# Fitting a helical minibinder to a RICIN domain-containing protein

The surface this binder covers is mostly loops, with a few strand residues among them, and it mixes positively charged side chains with nonpolar patches. It belongs to a RICIN domain-containing protein from Streptomyces.

Target sequence: MPKLTAHRSRPNTVDMVPVEIPDEAVISLASHPSLVFDMAGASKEAGAGVILWNLHRQANQRWRIRPTTNSPGCETFHLVNVHSGLCLALYDDDRTAPITQTPVEDGNHQQWWMLDMVEGGFAIRHARLLTNIAPEEVTAGKPLRGVHGREKAAWAFTAA

Starting binder, 94 residues: GLKEILIRLLEFKKDYDELREKYPDKKDIDFEFLYYLINYALKIYNQIDSLVEEIKENPNPELEDELEDLLDDLEDYIDVLTKIINNIEKKYGK

The predicted pose of the binder on its target:
């Protein structure tokens, strides 16, 4: 299992604590566990967007959680789609900007994610933009976006 | 206030310059990450500054909600930047 840490906010402090995340996981919305990260249309194309979809556990819904090595003070990771071998990236903090898959590229901060501990699970935060992954709408077929703000969607990582 | 936040962000920029000078032979990628985060936090500051002026001219709850969201993001940036600077010093300052 990858050795990751997550931010744990407390009054007047922020801690980094070890967490246990499966090497390969389905990533489900904690409030609606039957809705998961899905590489739309099982695409293998760079630039394809990630959506919220009904759980079926096929390869396009399975993600390898691959820690980056020697991150400077943030325990960051790639989210690598099992089906495509491509990882999730975000290039802009505009709430309409797509989260897309792209070839893994060492040192490309646009592909780096980190975890915050939140009620019900983990927020998945873009390490560079500090937006949180959230569905545009809690409905199957809706895209996942990077959003700002304190109300963070909680995600659960379940071993595939 | 916003003025104190800007001063703090400019202090991070000074910290970056000092760390680059102190560790000139260390991996550029670690410093590229820090550099991008500092400049992105300054971008958020500029958005907040503009939004404050807009709210003065045309108060409305949607703009005030947007302002609150941006302020929360900036607080997160400041917390993350502090940790990254400390960890770079810990990583390279043996």
């Amino acid at each position: 299992m990858p050795k990751l840490t997550a931010h744990r906010s407390r009054p007047n402090t922020v801690d980094m604590v070890p967490v246990e995340i499966p090497d390969e996981a389905v990533i489900s919305l904690a409030s609606h566990p039957s809705l998961v990260f899905d590489m739309a249309g099982a695409s293998k194309e760079a630039g394809a967007g990630v959506i919220l979809w009904n759980l079926h556990r096929q390869a396009n819904q399975r993600w390898r959680i691959r820690p980056t090595t020697n991150s400077p003070g943030c325990e960051t990771f790639h989210l690598v789609n099992v089906h495509s071998g491509l990882c999730l990236a975000l290039y802009d903090d505009d709430r309409t900007a797509p989260i897309t898959q792209t070839p893994v590229e060492d040192g490309n901060h646009q592909q780096w994610w980190m975890l915050d501990m939140v009620e019900g699970g983990f927020a998945i935060r873009h390490a560079r933009l500090l937006t949180n992954i959230a569905p545009e709408e809690v409905t199957a077929g809706k895209p996942l976006r990077g959003v700002h703000g304190r109300e963070k969607a909680a995600w659960a990582f379940t071993a595939a | 206030g916003l003025k104190e936040i800007l001063i703090r962000l400019l202090e991070f920029k000074k910290d970056y310059d000092e760390l680059r000078e102190k560790y000139p032979d260390k991996k550029d990628i670690d410093f590229e990450f820090l550099y991008y985060l500092i400049n992105y936090a300054l971008k958020i500051y500029n958005q907040i500054d503009s939004l404050v002026e807009e709210i003065k001219e045309n108060p409305n709850p949607e703009l005030e909600d947007e302002l609150e969201d941006l302020l929360d993001d900036l607080e997160d940036y400041i917390d993350v930047l502090t940790k990254i600077i400390n960890n770079i010093e810990k990583k390279y300052g043996k």

The binder's helix 2 lies against the target's Pro72 and Arg128, while helix 3 offers acidic residues to the target's Arg125 and Arg150. Every structure and binding outcome here is computed, not measured. Each design makes swaps in the template, the best binder so far, and is compared with it.

## 1. Position 87

The binder's Asn87, on helix 3, rests on the target's Gly73 and hydrogen-bonds to its backbone. What happens to affinity when we swap asparagine 87 to tyrosine?

Prediction: Affinity rises. Tyr87 keeps the contact with Gly73 without the hydrogen bond. Glycine leaves its backbone exposed, and a flat ring probably covers it well. This design becomes the template.

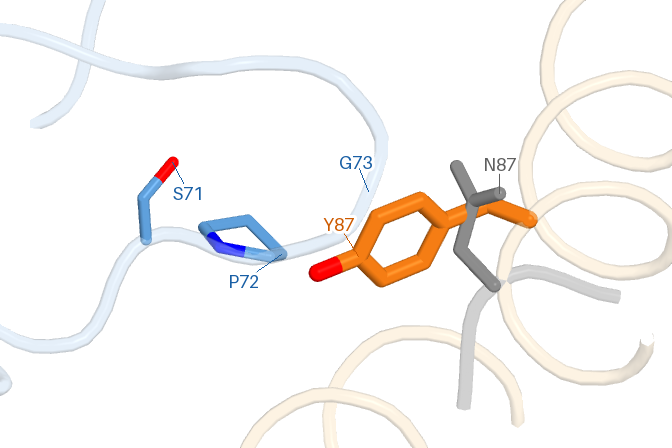
Asparagine 87 to tyrosine near the target's Ser71, Pro72 and Gly73, with the old side chain gray, the new one orange and target residues blue. Here and below, any dashes link polar atoms that lie close in one sampled model; the discussion ignores those that don't recur across predictions.

## 2. Positions 33 and 69

The binder's Phe33 sits against the target's Pro72 and Ala127, and its Asp69 touches Gly149 and pairs with Arg150. With phenylalanine 33 to serine and aspartate 69 to tyrosine, does the design retain, exceed or fall short of the template's binding?

Prediction: It falls far short, and no reliable bound arrangement emerges. Losing either the ring or the charge could explain this, so the blame cannot be assigned.

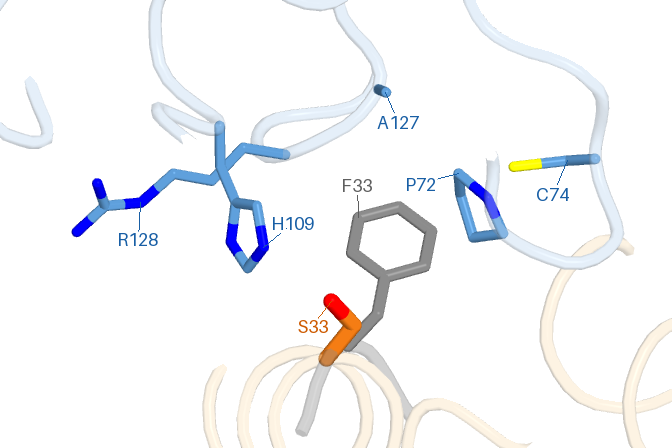
Phenylalanine 33 to serine, overlaid on the template's pose near the target's Pro72, Ala127 and Arg128.

## 3. Position 75

The binder's Glu75, on helix 3, only grazes the target's Arg10. Would glutamate 75 to aspartate compromise the binder's hold?

Prediction: Unlikely; the hold stays about the same. The shorter acid makes no lasting target contact, but there was apparently little to lose. The template keeps Glu75.

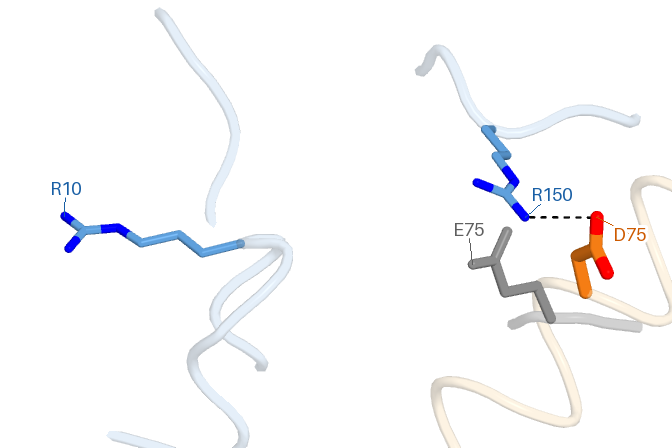
Glutamate 75 to aspartate, with the target's Arg10 and Arg150.

## 4. Position 87

The binder's Tyr87 lies on the target's Gly73. Is binding gained or reduced with tyrosine 87 to threonine?

Prediction: Reduced, and the model cannot place the binder with confidence. Threonine and asparagine both trail tyrosine, which suggests that this spot prefers a broad ring to a small polar group.

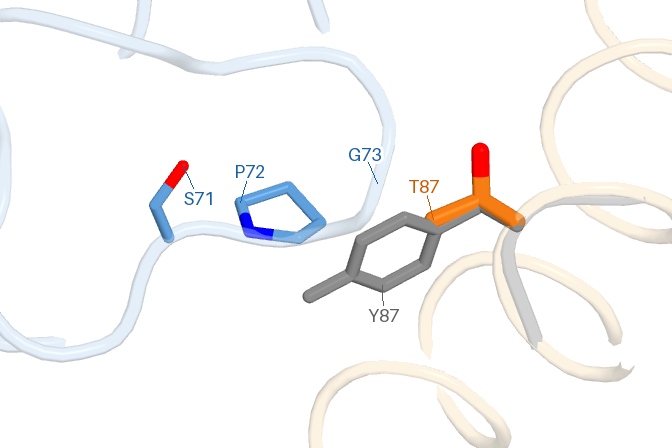
Tyrosine 87 to threonine, overlaid on the template's pose beside the target's Ser71, Pro72 and Gly73.

## 5. Positions 30 and 43

On helix 2, the binder's Asp30 touches the target's Pro72 and hydrogen-bonds to the Gly73 backbone, while its Lys43 just brushes Asp93. Do aspartate 30 to serine and lysine 43 to methionine improve on the template?

Prediction: No, they are a large step backward, leaving the binding position uncertain. Asp30 has more contact to lose, but neither swap is tested alone.

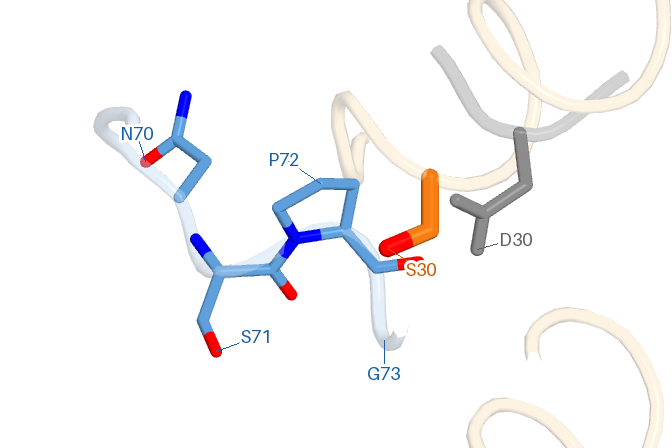
Aspartate 30 to serine beside the target's Asn70, Ser71, Pro72 and Gly73.

## 6. Position 77

The binder's Tyr77, on helix 3, hydrogen-bonds to the backbone of the target's Arg128 and Leu129 and leans on Leu130. How does affinity respond to tyrosine 77 to aspartate?

Prediction: It falls sharply, with no dependable model of the complex. A charged group would have to shed water beside the target's leucines, which is probably costly.

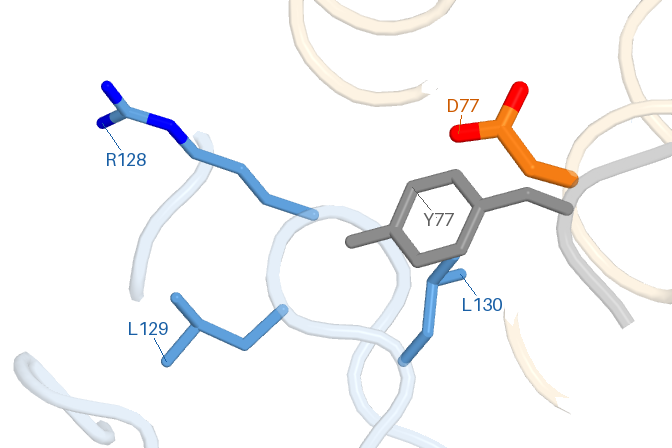
Tyrosine 77 to aspartate, with the target's Arg128, Leu129 and Leu130.

## 7. Position 33

The binder's Phe33, on helix 2, contacts the target's Pro72 and Ala127. Does phenylalanine 33 to tyrosine match, exceed or fall short of the template's binding?

Prediction: It exceeds it. Tyr33 keeps those contacts, adds Cys74 and Arg128, and hydrogen-bonds to the Ala127 backbone. The hydroxyl plausibly fixes the ring in place. This design is the new template.

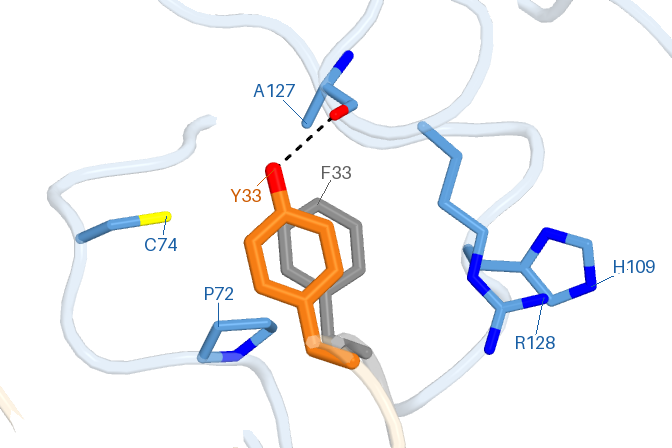
Phenylalanine 33 to tyrosine among the target's Pro72, Cys74, Ala127 and Arg128.

## 8. Positions 40 and 83

The binder's Tyr40 rests on the target's Arg95, and its Lys83 touches Val14 and hydrogen-bonds to His7. Would tyrosine 40 to phenylalanine together with lysine 83 to arginine loosen the hold?

Prediction: Unlikely; the hold tightens greatly. Phe40 reaches the target's Leu129 as well as Arg95. Arg83 keeps the His7 bond, trades Val14 for Met16 and Cys74, and hydrogen-bonds to the Gly73 backbone.

A less polar ring may suit the leucine, and arginine's broad tip can bridge separate partners, but the credit cannot be divided. Both swaps pass into the template.

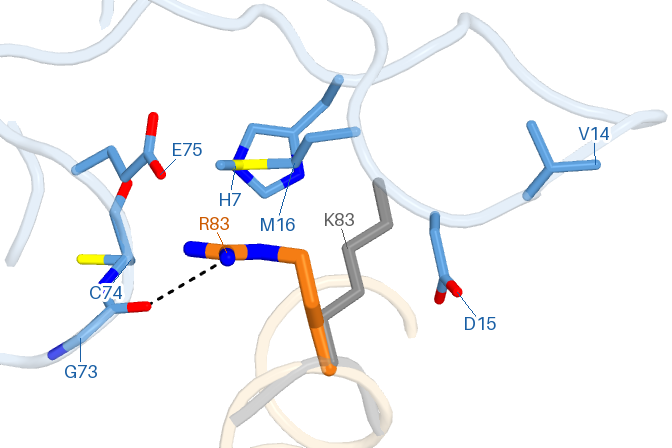
Lysine 83 to arginine near the target's His7, Val14, Met16, Gly73 and Cys74.

## 9. Positions 33 and 39

The binder's Tyr33 hydrogen-bonds to the target's Ala127 backbone, whereas its Asn39 has no lasting target contact. Is binding gained or reduced with tyrosine 33 to phenylalanine and asparagine 39 to glutamate?

Prediction: Greatly reduced. Phe33 loses that bond and the target's Cys74, though it picks up Trp112. Glu39 stays clear of the target. The missing hydroxyl is the natural suspect, but this pair cannot prove it.

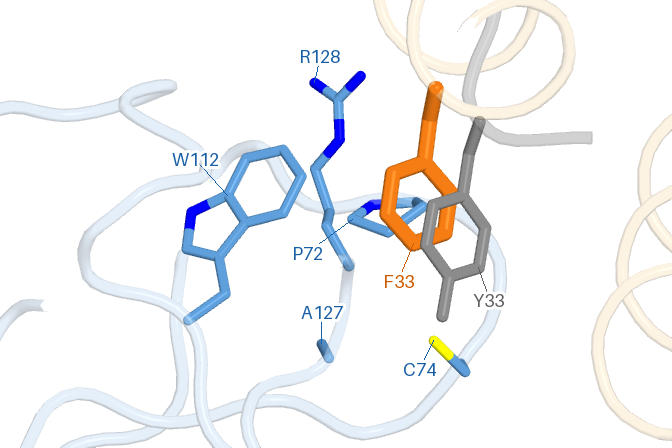
Tyrosine 33 to phenylalanine near the target's Pro72, Cys74, Trp112, Ala127 and Arg128.

## 10. Position 52

The binder's Val52, on helix 2, makes no steady contact with the target. Is valine 52 to glutamate an improvement?

Prediction: No, it is on par. Glu52 also sits away from the interface, where the added charge seems to matter little. The template keeps Val52.

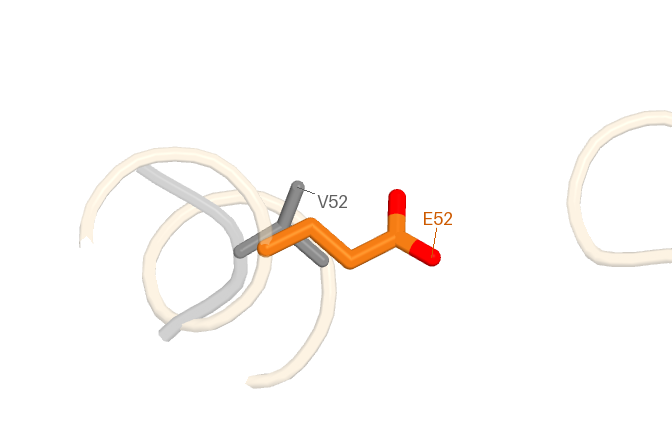
Valine 52 to glutamate, with no target residue close enough to draw.

## 11. Positions 29 and 33

The binder's Ile29 nestles against the target's Asn70, Ser71, Pro72 and Trp112, and its Tyr33 bonds to the Ala127 backbone. What happens to affinity with isoleucine 29 to proline and tyrosine 33 to phenylalanine?

Prediction: Affinity falls. The binder shifts, putting Pro29 on the target's Gly107 and Phe33 on His109, Trp112 and Ala127. Both leave Pro72, so helix 2 seems to lose its seat on that loop, through either swap or both.

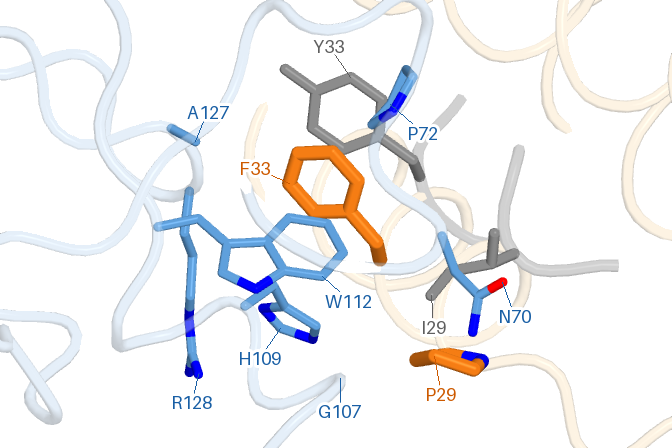
Isoleucine 29 to proline and tyrosine 33 to phenylalanine near the target's Pro72, Gly107, His109, Trp112 and Ala127.

## 12. Positions 33 and 71

The binder's Tyr33 sits among the target's Pro72, Cys74, Ala127 and Arg128, while its Leu71, on helix 3, has no regular target partner. With tyrosine 33 to phenylalanine and leucine 71 to isoleucine, is the template's binding retained, exceeded or missed?

Prediction: Missed by a wide margin. Phe33 lacks the Ala127 bond and exchanges the target's Cys74 and Arg128 for His109 and Trp112. Ile71 stays off the target, although an effect within the binder remains possible.

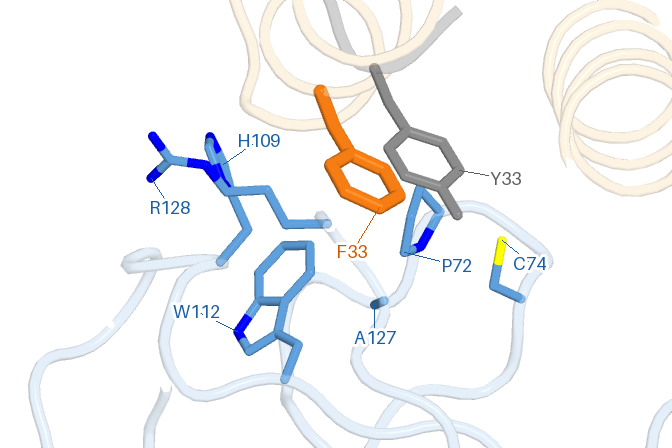
Tyrosine 33 to phenylalanine, with the target's Pro72, His109, Trp112 and Ala127.

## 13. Position 29

The binder's Ile29 spans the target's Asn70, Ser71, Pro72 and Trp112. Would isoleucine 29 to proline, by itself, compromise the hold?

Prediction: Yes, it likely would. Pro29 touches Gly107 instead, and the binder's Asp30 loses its bond to the target's Gly73. Proline probably lacks the reach to fill isoleucine's place, and it also constrains the backbone.

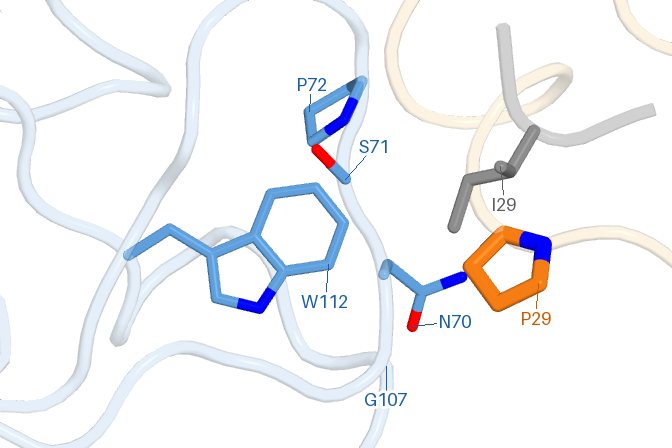
Isoleucine 29 to proline near the target's Asn70, Ser71, Pro72, Gly107 and Trp112.

## 14. Position 33

The binder's Tyr33 offers its hydroxyl to the target's Ala127 backbone. Is binding gained or reduced with tyrosine 33 to phenylalanine alone?

Prediction: Greatly reduced. Phe33 keeps all the ring's neighbours and adds the target's His109 and Trp112, but the hydrogen bond is gone, as is the one from the binder's Asp30 to Gly73.

Extra packing apparently cannot replace a well-placed hydroxyl. This swap alone could account for the losses in designs 9 and 12, though design 11 loses less, so the effects do not simply add.

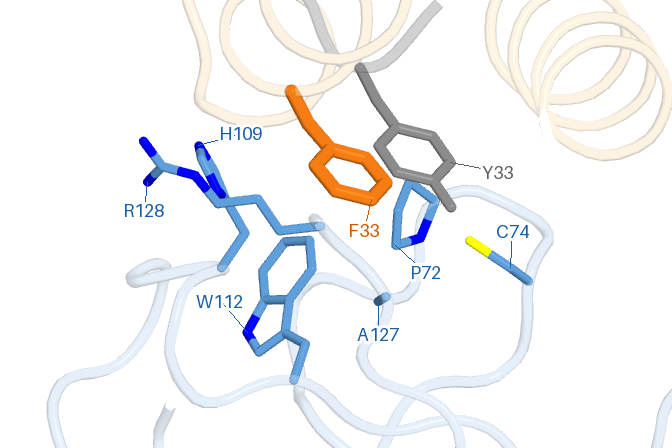
Tyrosine 33 to phenylalanine among the target's Pro72, Cys74, His109, Trp112, Ala127 and Arg128.

## 15. Position 80

The binder's Val80, on helix 3, meets the target's Leu130. Does valine 80 to isoleucine improve on the template?

Prediction: No, it is a step backward. Ile80 contacts the target's Met114 instead, and the binder's Asp30 and Tyr33 lose their contacts with Gly73 and Cys74, respectively. The extra carbon may crowd a snug spot and nudge the binder aside.

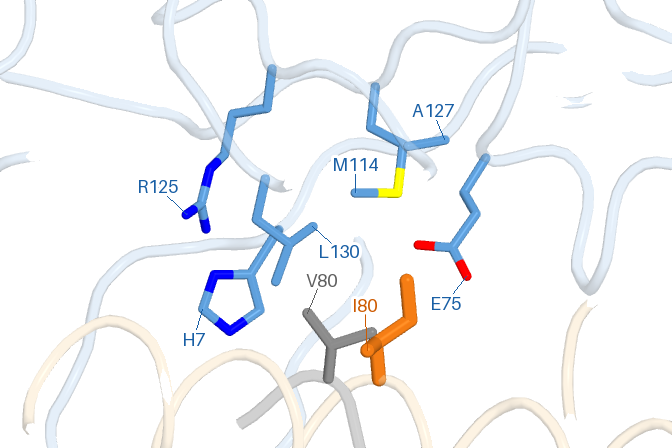
Valine 80 to isoleucine near the target's Met114, Arg125, Ala127 and Leu130.

## 16. Position 37

The binder's Leu37, on helix 2, lies along the target's Arg128. What does leucine 37 to tyrosine do to affinity?

Prediction: Affinity drops steeply. Tyr37 still touches Arg128, but the binder's Tyr33, one helical turn away, loses its bond to the target's Ala127. The bulkier side chain probably disturbs its neighbour's fit.

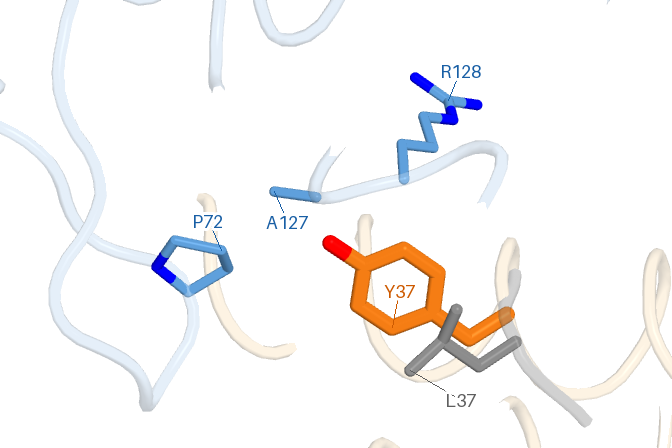
Leucine 37 to tyrosine, with the target's Pro72, Ala127 and Arg128.

## 17. Positions 39 and 78

Neither Asn39 nor Ile78 of the binder keeps contact with the target. With asparagine 39 to glutamate and isoleucine 78 to valine, does the design retain, exceed or fall short of the template's binding?

Prediction: It falls short. Neither new residue engages the target, so the contacts do not explain the loss.

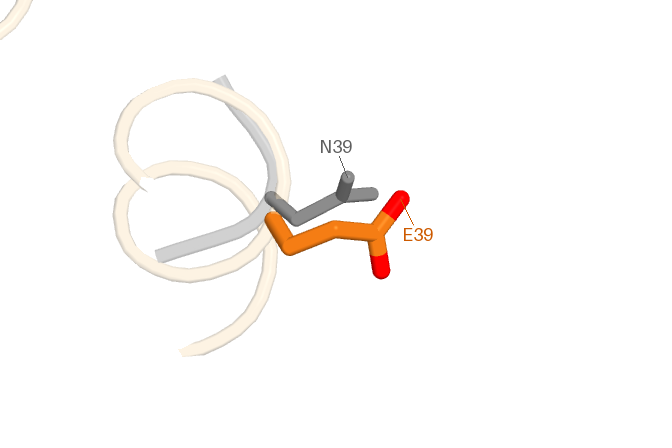
Asparagine 39 to glutamate, with no target residue near enough to show.

## 18. Position 77

The binder's Tyr77 bonds to the backbone of the target's Arg128 and Leu129 and touches Leu130. Would tyrosine 77 to alanine weaken the hold?

Prediction: Unlikely; the hold stays about the same, and the template keeps Tyr77. Ala77 hardly reaches Leu130, but the binder's Tyr36 now bonds to the Arg128 backbone and its Phe40 meets Leu130, perhaps compensating. This suggests that design 6 suffers more from aspartate's charge than from losing the ring.

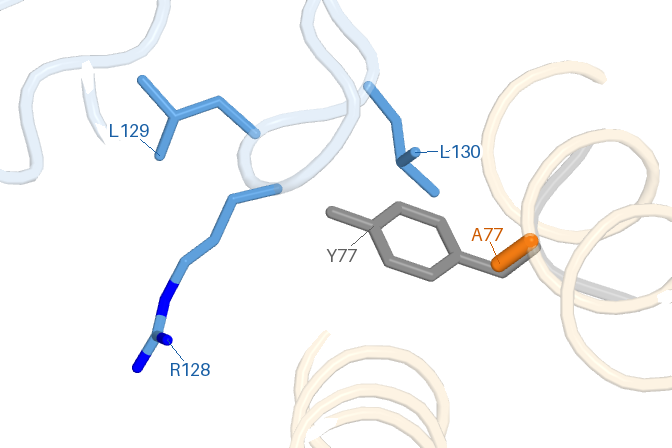
Tyrosine 77 to alanine beside the target's Arg128, Leu129 and Leu130.

## What this target wants from a binder

Design 8 is the best overall, with a confidently modelled interface and far better predicted binding than the start. It carries tyrosine at 33 and 87, phenylalanine at 40 and arginine at 83.

Final sequence: GLKEILIRLLEFKKDYDELREKYPDKKDIDFEYLYYLINFALKIYNQIDSLVEEIKENPNPELEDELEDLLDDLEDYIDVLTRIINYIEKKYGK

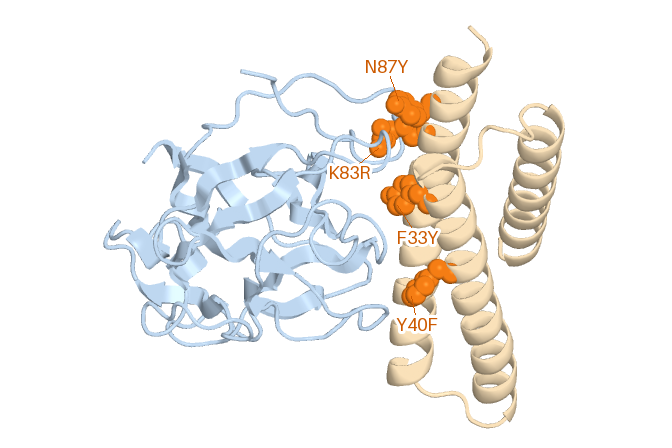
The whole final complex, with the target pale blue, the binder pale orange and side chains that differ from the start as orange spheres.

On the binder's helix 2, the predictions favor tyrosine at 33 above all, with its ring on the target's Pro72 and its hydroxyl on the Ala127 backbone. Around it they favor isoleucine at 29 and leucine at 37, while Asp30 bonds to the target's Gly73. On helix 3, they favor a compact valine at 80 against the target's Leu130 and a ring at 87 over Gly73. The binder's Phe40 and Arg83 are favored as a pair.

The model also sets the binder's aspartates 65, 69, 72, 73, 76 and 79 against the target's Arg10, Arg95, Arg125, Arg150 and Lys152, although none is tested singly. Binder positions 52 and 75 tolerate the swaps tried, and 77 accepts alanine.

The predictions argue against removing the hydroxyl at 33, placing proline at 29, adding bulk at 37 or 80, shrinking 87, or putting an acid at 77 beside the target's leucines.